An antibody Fv against a C-type cytochrome

We start from an antibody Fv whose heavy-chain and light-chain loops sit against an acidic stretch of a C-type cytochrome from an Acidobacteriota bacterium. Every structure and binding effect we discuss is computed, not measured.

The target, possibly one domain of the protein, is: MLHLFPLLWGLGFITHPVAVDGKSLFTDKKCNKCHTIESQGIAVLPKANADEEEDEGSEPKDLSHVGSDHDVAQIKQWLQRTLEKDGKKHKKKFVGSDEELDAIAQWLVSLK

The starting design is: VH: EVQLVESGGGLVQPGGSLRLSCAASGLTLSDYSMRWVRQAPGKGLEWVSLISSSGYTDYADSVKGRFIISRHNSKNILYLQMNSLRAEDTAVYFCARFRGYFGLDVWGQGTAVTVSA VL: DIQLTQSPSFLSASVGDRVTITCRASQGISDYLAWYQQKPGRAPKLLIYAANRLKSGVPSRFSGSGSGTVFTLTISSLQPEDFATYYCQQFLNFQLTFGQGTKLEIK

This is the structural model for those sequences.
């Protein structure tokens, strides 16, 4: 009488969370409603009620070089509206987990 | 009124250089992503180069390494430095404003470049 | 690289005709497509942006439709000033691609 117990793979193979890609999060969170990243091929989303004359002068800010002048902490603080620059805060407060915020911030810093 | 005016075109020999200018009025160039687009005689439109509002630049493969886009913010002028010119670079060159979801909404009237021995 | 193919390349039509020009993309571009009109010796002029949105000042006889890979420009009743070359252009990626053009001539 032979009893075979299935061997389970070690816990080390199943404990790593799949890291969310910061680039994908940027578009999933609709950050491209207000921004372009031309170096990454990220176009701005069309506005439902866009008026070419009324929207003139409110052009999306391109973030292709955002990592050249900022670090991760500054980007996180800016997205959370806890950092002021020239008396202004980021227009929109980030909504998401700390892991998502870190992933986006790390990716944005890599854009040099 | 928003206006773009190109200048600096002309006749040049193969291997030569030419700098095109695009003077803007009614807009601040550094607020926008700008394009150079060219049109060879009797042919369609071809994208040449971009400069984004952040200063990111890119080029069509046919001109990469030979052409340099730049802008002078205080003069409000966009430039295209064209080096190592070839006969196939013969075209009318337009500058245009790119507005994301509005496309290329403002165009200059173009400046003609002829590369001929 | 995103390639745009227009059909037809050449079209002969009469004033009052309804005309349709097709643009096919080699891959999906959502609604990131524009249409331009160009008359000889002139700069192109934006007609339609975001596939189906009419630029301010463009006559309502022009309309755009489509999404993804197939797009159309329609002129519902041709006028004498509409005889020109028409280009589609994608702007999903920033290495902008134009269609080869459709020359619309008077019959």
């Amino acid at each position: 009488m032979l009893h075979l117990f299935p061997l389970l793979w070690g816990l080390g193979f199943i404990t790593h969370p799949v890291a969310v890609d910061g680039k994908s999060l940027f578009t999933d969170k609709k950050c491209n409603k207000c921004h372009t990243i031309e170096s990454q091929g990220i176009a701005v989303l069309p506005k439902a009620n866009a008026d070419e004359e009324e929207d003139e002068g409110s052009e999306p800010k391109d973030l292709s070089h955002v990592g050249s002048d900022h670090d991760v902490a500054q980007i996180k603080q800016w997205l959370q509206r806890t950092l002021e620059k020239d008396g202004k805060k980021h227009k929109k407060k980030f909504v998401g987990s700390d892991e998502e915020l870190d992933a986006i911030a790390q990716w944005l810093v890599s854009l040099k | 009124e928003v206006q773009l005016v190109e200048s600096g075109g002309g006749l040049v020999q193969p291997g030569g250089s030419l700098r095109l200018s695009c003077a803007a009025s009614g807009l601040t160039l550094s607020d926008y992503s700008m394009r150079w687009v060219r049109q060879a005689p009797g042919k369609g439109l071809e994208w040449v180069s971009l400069i984004s509002s952040s200063g990111y630049t890119d080029y069509a493969d046919s001109v990469k390494g030979r052409f340099i886009i730049s802008r002078h913010n205080s003069k409000n002028i966009l430039y295209l430095q064209m080096n190592s010119l070839r006969a196939e670079d013969t075209a009318v060159y337009f500058c245009a404003r790119f507005r994301g979801y509005f496309g290329l909404d403002v165009w200059g009237q173009g400046t003609a470049v002829t590369v001929s021995a | 690289d995103i390639q745009l193919t227009q059909s037809p390349s050449f079209l002969s039509a009469s004033v009052g005709d309804r005309v349709t020009i097709t643009c096919r993309a080699s891959q999906g571009i959502s609604d990131y497509l524009a249409w331009y009109q160009q008359k000889p010796g002139r700069a192109p002029k934006l007609l339609i942006y975001a596939a189906n949105r009419l630029k301010s000042g463009v006559p309502s006889r022009f309309s755009g439709s489509g999404s993804g890979t197939v797009f159309t420009l329609t002129i519902s009743s041709l006028q004498p000033e509409d005889f020109a070359t028409y280009y589609c252009q994608q702007f999903l990626n920033f290495q902008l691609t134009f269609g080869q053009g459709t020359k619309l001539e008077i019959k």

Numbering runs sequentially along each chain, with no antibody scheme. Heavy-chain S33 and R35 engage target E38, heavy-chain S52 and S54 hydrogen-bond to target D62, and heavy-chain R97 and R99 pair with target glutamates. Heavy-chain Y101 and F102 and light-chain Y32 and F94 lie along the target from G41 to D55. Each design mutates the best one so far, which we call the parent, and is compared with it.

1. If heavy-chain R97Y is applied, predicted binding goes down sharply. In the parent, this CDR-H3 arginine forms a salt bridge with target E56. The tyrosine design cannot be placed with confidence, so we have no new contacts to read, but losing a positive charge beside an acidic loop is a plausible cause.

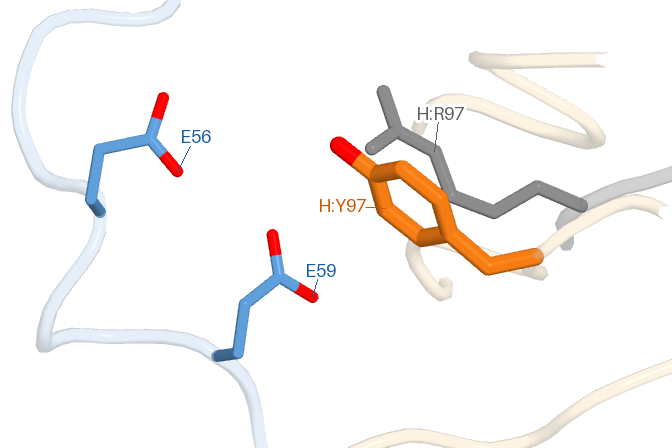
Heavy-chain R97Y near target E56 and E59, with the old side chain gray, the new one orange and target residues blue. Only one of the repeated predictions is pictured each time, with dashes for its possible hydrogen bonds; the text goes by what most predictions agree on, which may be fewer bonds.

2. Following light-chain S56N, the modelled complex is about equally stable. This CDR-L2 position hydrogen-bonds to target E52 through its backbone. Asparagine keeps that bond and adds side-chain bonding and packing to the same glutamate, while heavy-chain Y56 loses touch with target H65. The extra contact brings no net gain, and we keep serine.

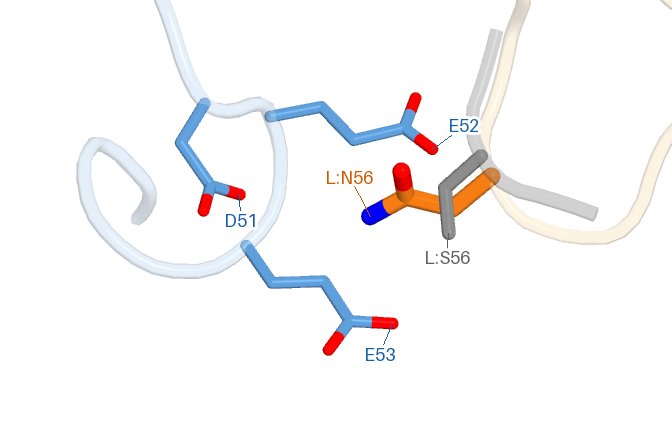
Light-chain S56N beside target D51, E52 and E53.

3. Here we examine light-chain F94H. Predicted binding is greatly diminished. The CDR-L3 phenylalanine rests on target E38, G41, I42 and A43, a largely nonpolar patch. Histidine gives no reliable pose; its smaller, more polar ring probably covers that surface poorly.

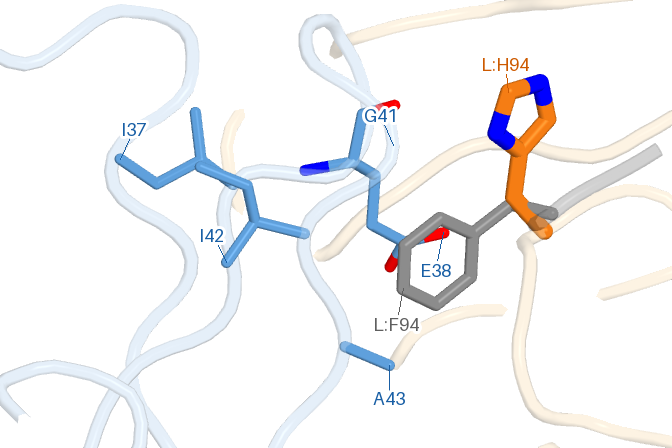
Light-chain F94H with target E38, G41, I42 and A43.

4. If we apply heavy-chain Y32R, binding is expected to fall steeply. The CDR-H1 tyrosine packs against target E59, and with arginine the placement becomes uncertain. A positive charge looks attractive next to a glutamate, but the ring's packing may matter more, or another arginine may sit badly near heavy-chain R97 and R99.

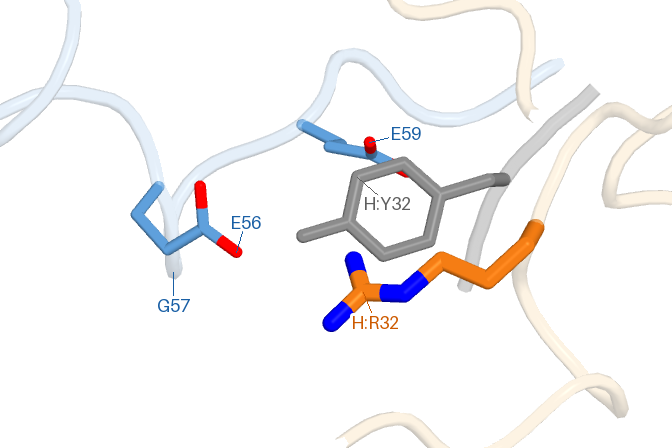
Heavy-chain Y32R near target E56, G57 and E59.

5. Following light-chain F94R, the complex is predicted to be much less stable. Arginine could in principle pair with target E38, yet no dependable pose emerges. As with histidine, a polar group seems a poor substitute for the phenyl ring over target G41 to A43.

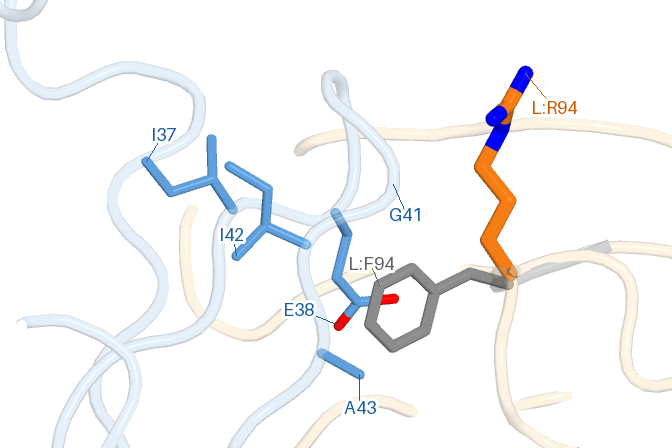
Light-chain F94R with target E38, G41, I42 and A43.

6. Here the mutation is heavy-chain F102Y. Computed binding is essentially unaffected. The CDR-H3 phenylalanine lies against target A50, D51, E52 and D55. Tyrosine touches just A50, adding a hydrogen bond to its backbone, and heavy-chain R99 stops packing on target E56. These changes may roughly cancel, and the parent stays.

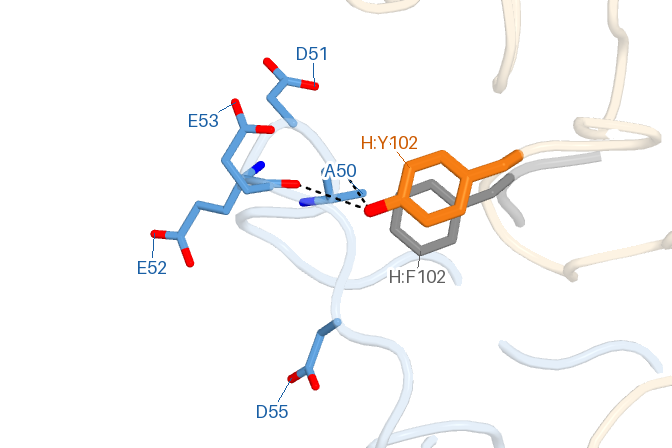
Heavy-chain F102Y among target A50, D51, E52 and D55.

7. If light-chain F94Y is applied, predicted binding goes down, though less than with histidine or arginine. The pose is again uncertain. Keeping the six-membered ring may preserve some of the fit to target G41 through A43, while the added hydroxyl may lack room or a partner.

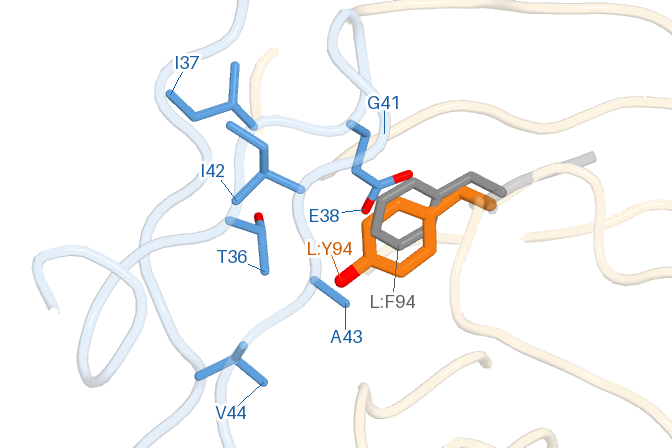
Light-chain F94Y against the target stretch from T36 to V44.

8. Following light-chain F94L, the modelled complex is far less stable. Leucine is nonpolar, like the phenylalanine it replaces, yet it yields no trustworthy placement on the target. Hydrophobicity alone therefore seems insufficient: the patch around target G41 to A43 appears to favor a broad, flat, nonpolar ring.

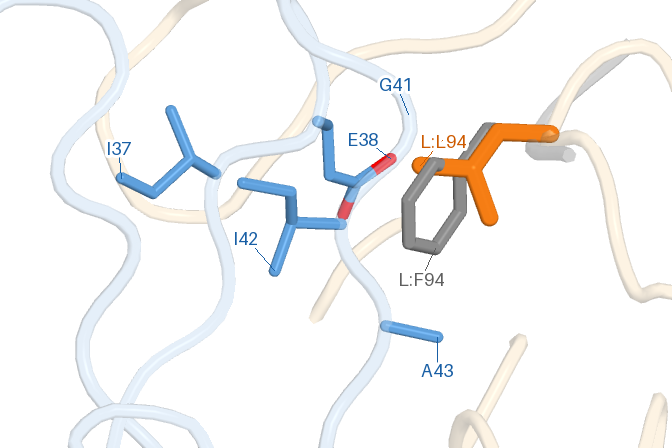
Light-chain F94L with target E38, G41, I42 and A43.

9. Here we look at heavy-chain R97L. Predicted binding is strongly diminished. Leucine cannot form the salt bridge to target E56, and the pose is unresolved. With an aromatic and an aliphatic replacement faring alike, the missing charge is the likeliest common cause.

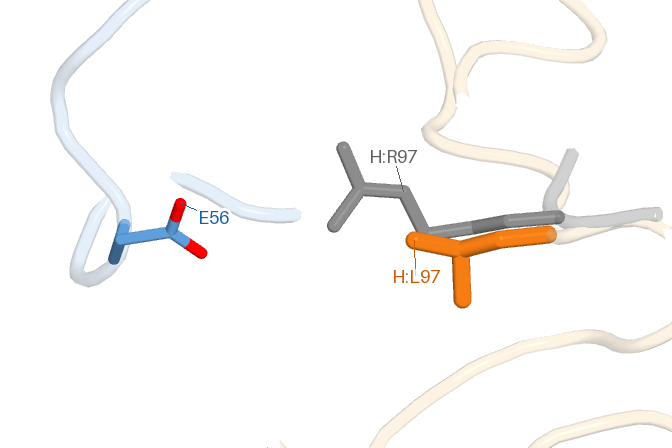
Heavy-chain R97L near target E56.

10. If we apply heavy-chain R99H, binding is expected to drop a long way. This CDR-H3 arginine forms salt bridges with target E56 and E59, packs against them, and hydrogen-bonds to the backbone of target E52. Histidine leaves the pose in doubt. Being shorter and mostly neutral, it probably cannot tie these acidic residues together.

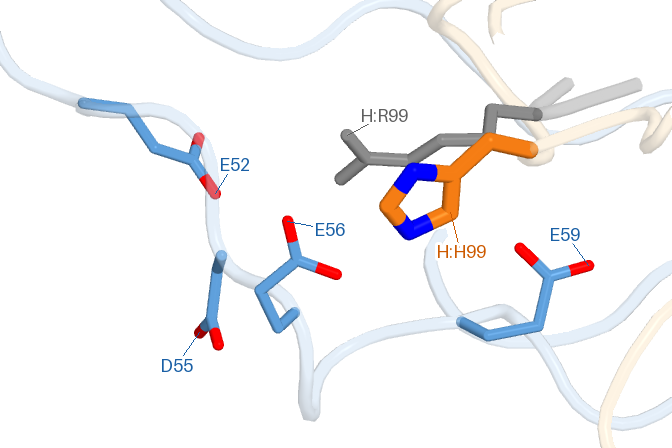
Heavy-chain R99H with target E52, D55, E56 and E59.

11. Following heavy-chain R97K, the complex is predicted to be about as stable as before. Lysine keeps the salt bridge with target E56. Elsewhere, heavy-chain S53 bonds to the backbone of target D62, and heavy-chain R99 and F102 reach target E53, without overall benefit. We keep arginine, but infer that position 97 needs a positive charge on a long side chain.

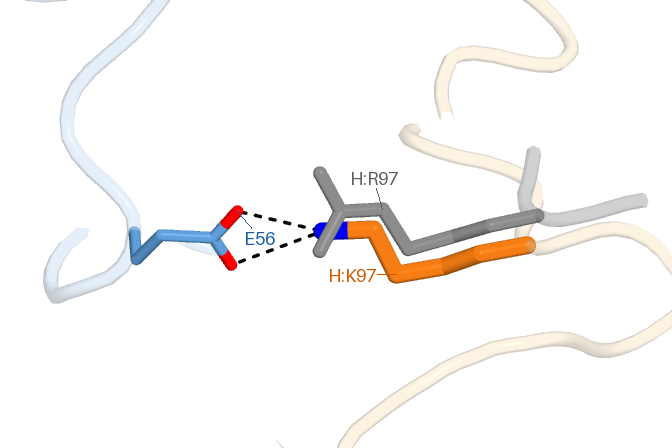
Heavy-chain R97K near target E56.

12. Here we examine heavy-chain F102H. Computed binding is largely unaffected. Where phenylalanine lies along target A50, D51, E52 and D55, histidine only grazes A50. The backbone of heavy-chain G100 gains a bond to target E59, while heavy-chain R99 loses packing on target E56 and light-chain R53 loses its bond to target K47. The parent stays, though the ring's contacts seem dispensable.

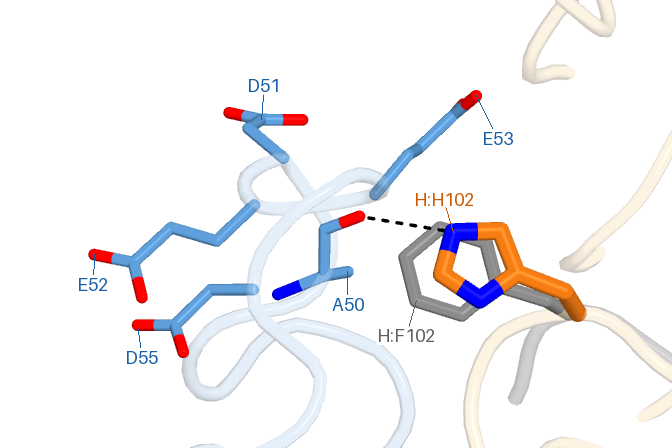
Heavy-chain F102H among target A50, D51, E52 and D55.

13. If heavy-chain G100Y is applied, predicted binding goes up. This CDR-H3 glycine has no side chain and hardly reaches target V44. Tyrosine packs against target T36, E38, E59 and P60, hydrogen-bonds to E38, and bonds to E59 through its own backbone. It appears to fill unused space while giving a glutamate a polar partner. This design becomes the parent.

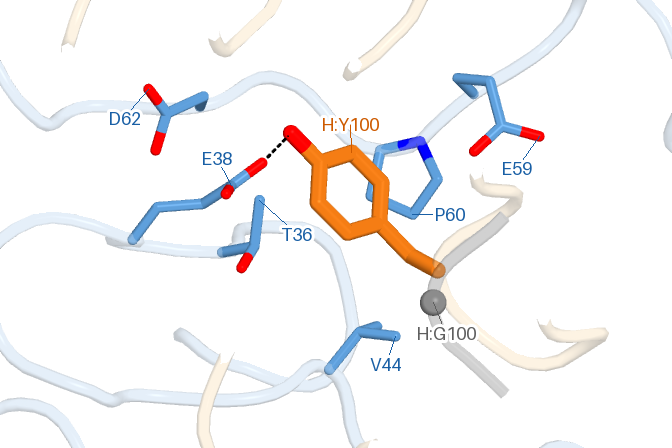
Heavy-chain G100Y with target T36, E38, V44, E59, P60 and D62.

14. Following light-chain K55F/F94H, the modelled complex is less stable. In CDR-L2, phenylalanine keeps lysine's packing on target E52 but gives up the salt bridge. At position 94, histidine trades packing on target E38 and G41 to A43 for a hydrogen bond to the E38 backbone. Heavy-chain Y101 gains contact with target K47. The decline fits the earlier F94H result, but we cannot separate the share of K55F, and neither mutation is kept.

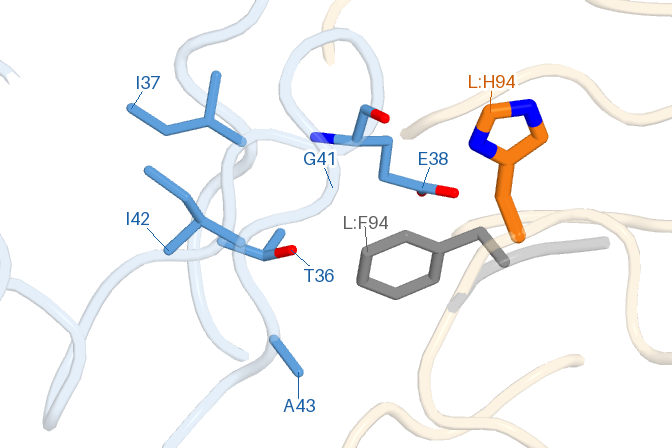
Light-chain F94H with target T36, E38, G41, I42 and A43.

15. Here the mutation is heavy-chain S54T. Predicted binding is diminished. The CDR-H2 serine hydrogen-bonds to target D62 and packs against it. Threonine keeps the bond but loses the packing, while heavy-chain R99 gains packing on target E59. The extra methyl may hinder a close approach, although such modest contact changes explain the result only partly.

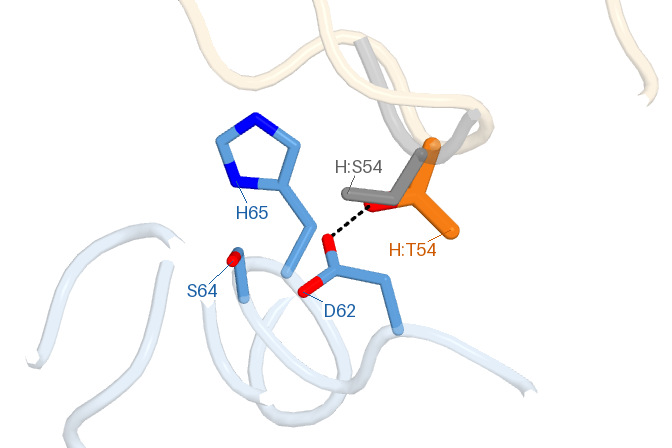
Heavy-chain S54T near target D62, S64 and H65.

16. If we apply heavy-chain Y101R, binding is expected to go up. In the current parent, this CDR-H3 tyrosine rests on target P46 and A50. Arginine packs along target V44, P46 and P60 and hydrogen-bonds to the backbone of target K33 and L45. Its reach, and its ability to donate bonds to backbone carbonyls, probably explain the gain. Nearby, heavy-chain R99 and Y100 add packing on target E59 and D62 respectively, and heavy-chain F102 shifts from target E52 to E54. We carry Y101R forward with G100Y.

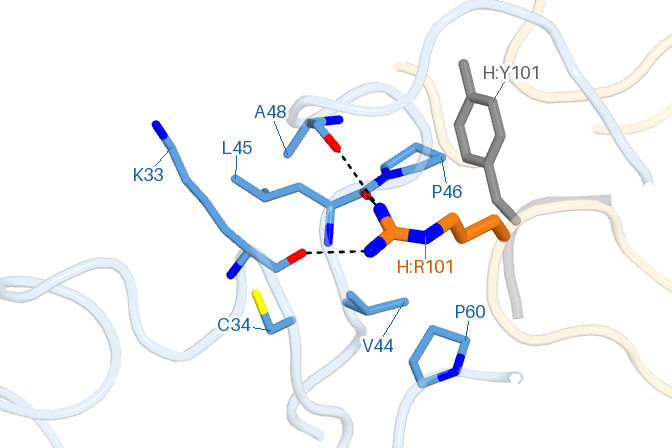
Heavy-chain Y101R with target K33, V44, L45, P46 and P60.

17. Following heavy-chain S52D, the complex is predicted to be much less stable. The CDR-H2 serine packs against target E38 and hydrogen-bonds to target D62. Aspartate produces no convincing pose. It would put a negative charge between carboxylates and remove a hydrogen-bond donor, so repulsion is a likely explanation.

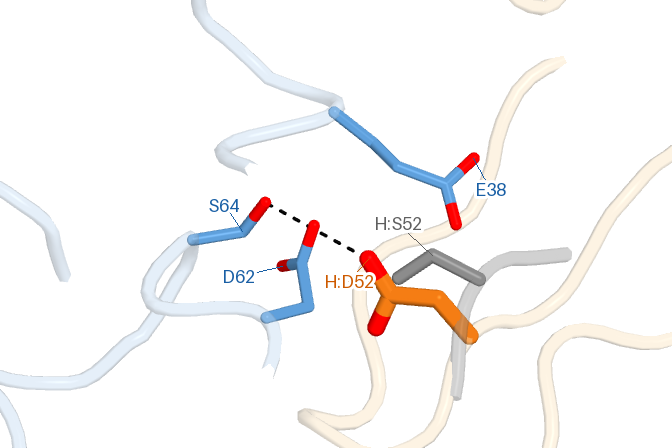
Heavy-chain S52D near target E38, D62 and S64.

18. Here we examine heavy-chain F102V together with light-chain F91Y. Predicted binding is enhanced. Valine packs on target E53 and E54, where phenylalanine touches only E54. In CDR-L3, position 91 gives up its packing on target P46, and the tyrosine finds no lasting target contact. Heavy-chain Y32 gains a hydrogen bond to target E56, heavy-chain R99 bonds to the target E53 backbone, and heavy-chain S52 packs on target D62. Meanwhile, heavy-chain Y100 loses packing on target E59, light-chain D31 loses a salt bridge to target K47, and light-chain Y32 loses a bond to target A43. The acidic stretch may settle better against the rearranged loops, but neither mutation can be credited alone. We keep both.

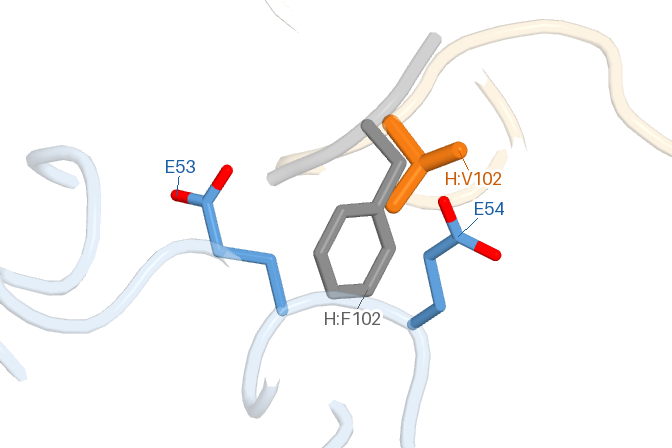
Heavy-chain F102V beside target E53 and E54.

That design is the best overall, carrying heavy-chain G100Y/Y101R/F102V and light-chain F91Y. Its predicted binding is far better than that of the start, though the modelled interface is only moderately confident.

Its sequence is: VH: EVQLVESGGGLVQPGGSLRLSCAASGLTLSDYSMRWVRQAPGKGLEWVSLISSSGYTDYADSVKGRFIISRHNSKNILYLQMNSLRAEDTAVYFCARFRYRVGLDVWGQGTAVTVSA VL: DIQLTQSPSFLSASVGDRVTITCRASQGISDYLAWYQQKPGRAPKLLIYAANRLKSGVPSRFSGSGSGTVFTLTISSLQPEDFATYYCQQYLNFQLTFGQGTKLEIK

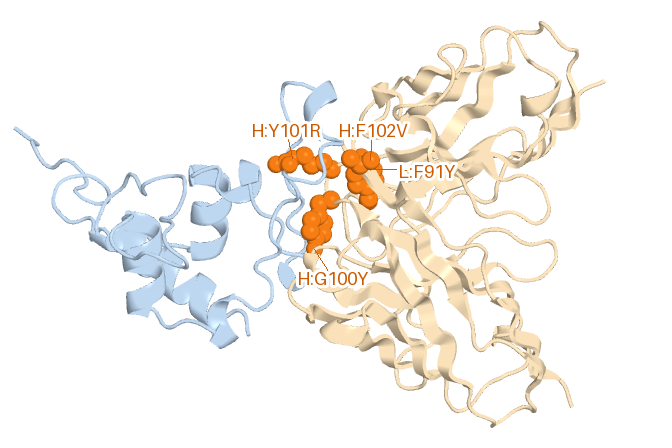
The final complex, with the target pale blue, the binder pale orange and the side chains that differ from the start as orange spheres.

So what does this target want? The predictions favor positive charge facing its E56 and E59: arginine or lysine at heavy-chain 97 and arginine at 99. They favor tyrosine at heavy-chain 32 against target E59, serines at heavy-chain 52 and 54 beside target D62, and phenylalanine at light-chain 94 over target G41 to A43. The clearest predicted gains come from tyrosine at heavy-chain 100, which reaches target E38 and P60, and arginine at 101, which binds the target backbone despite lying near the like charge of target K47. Heavy-chain 102 is more permissive, with valine favored in the company of light-chain Y91.

The predictions argue against neutralizing heavy-chain 97 or 99, placing an acid at heavy-chain 52, or adding a methyl at heavy-chain 54. They also disfavor replacing heavy-chain Y32 or light-chain F94 with arginine merely because a glutamate is near. On this acidic target, they favor positive charge only where the side chain also fits.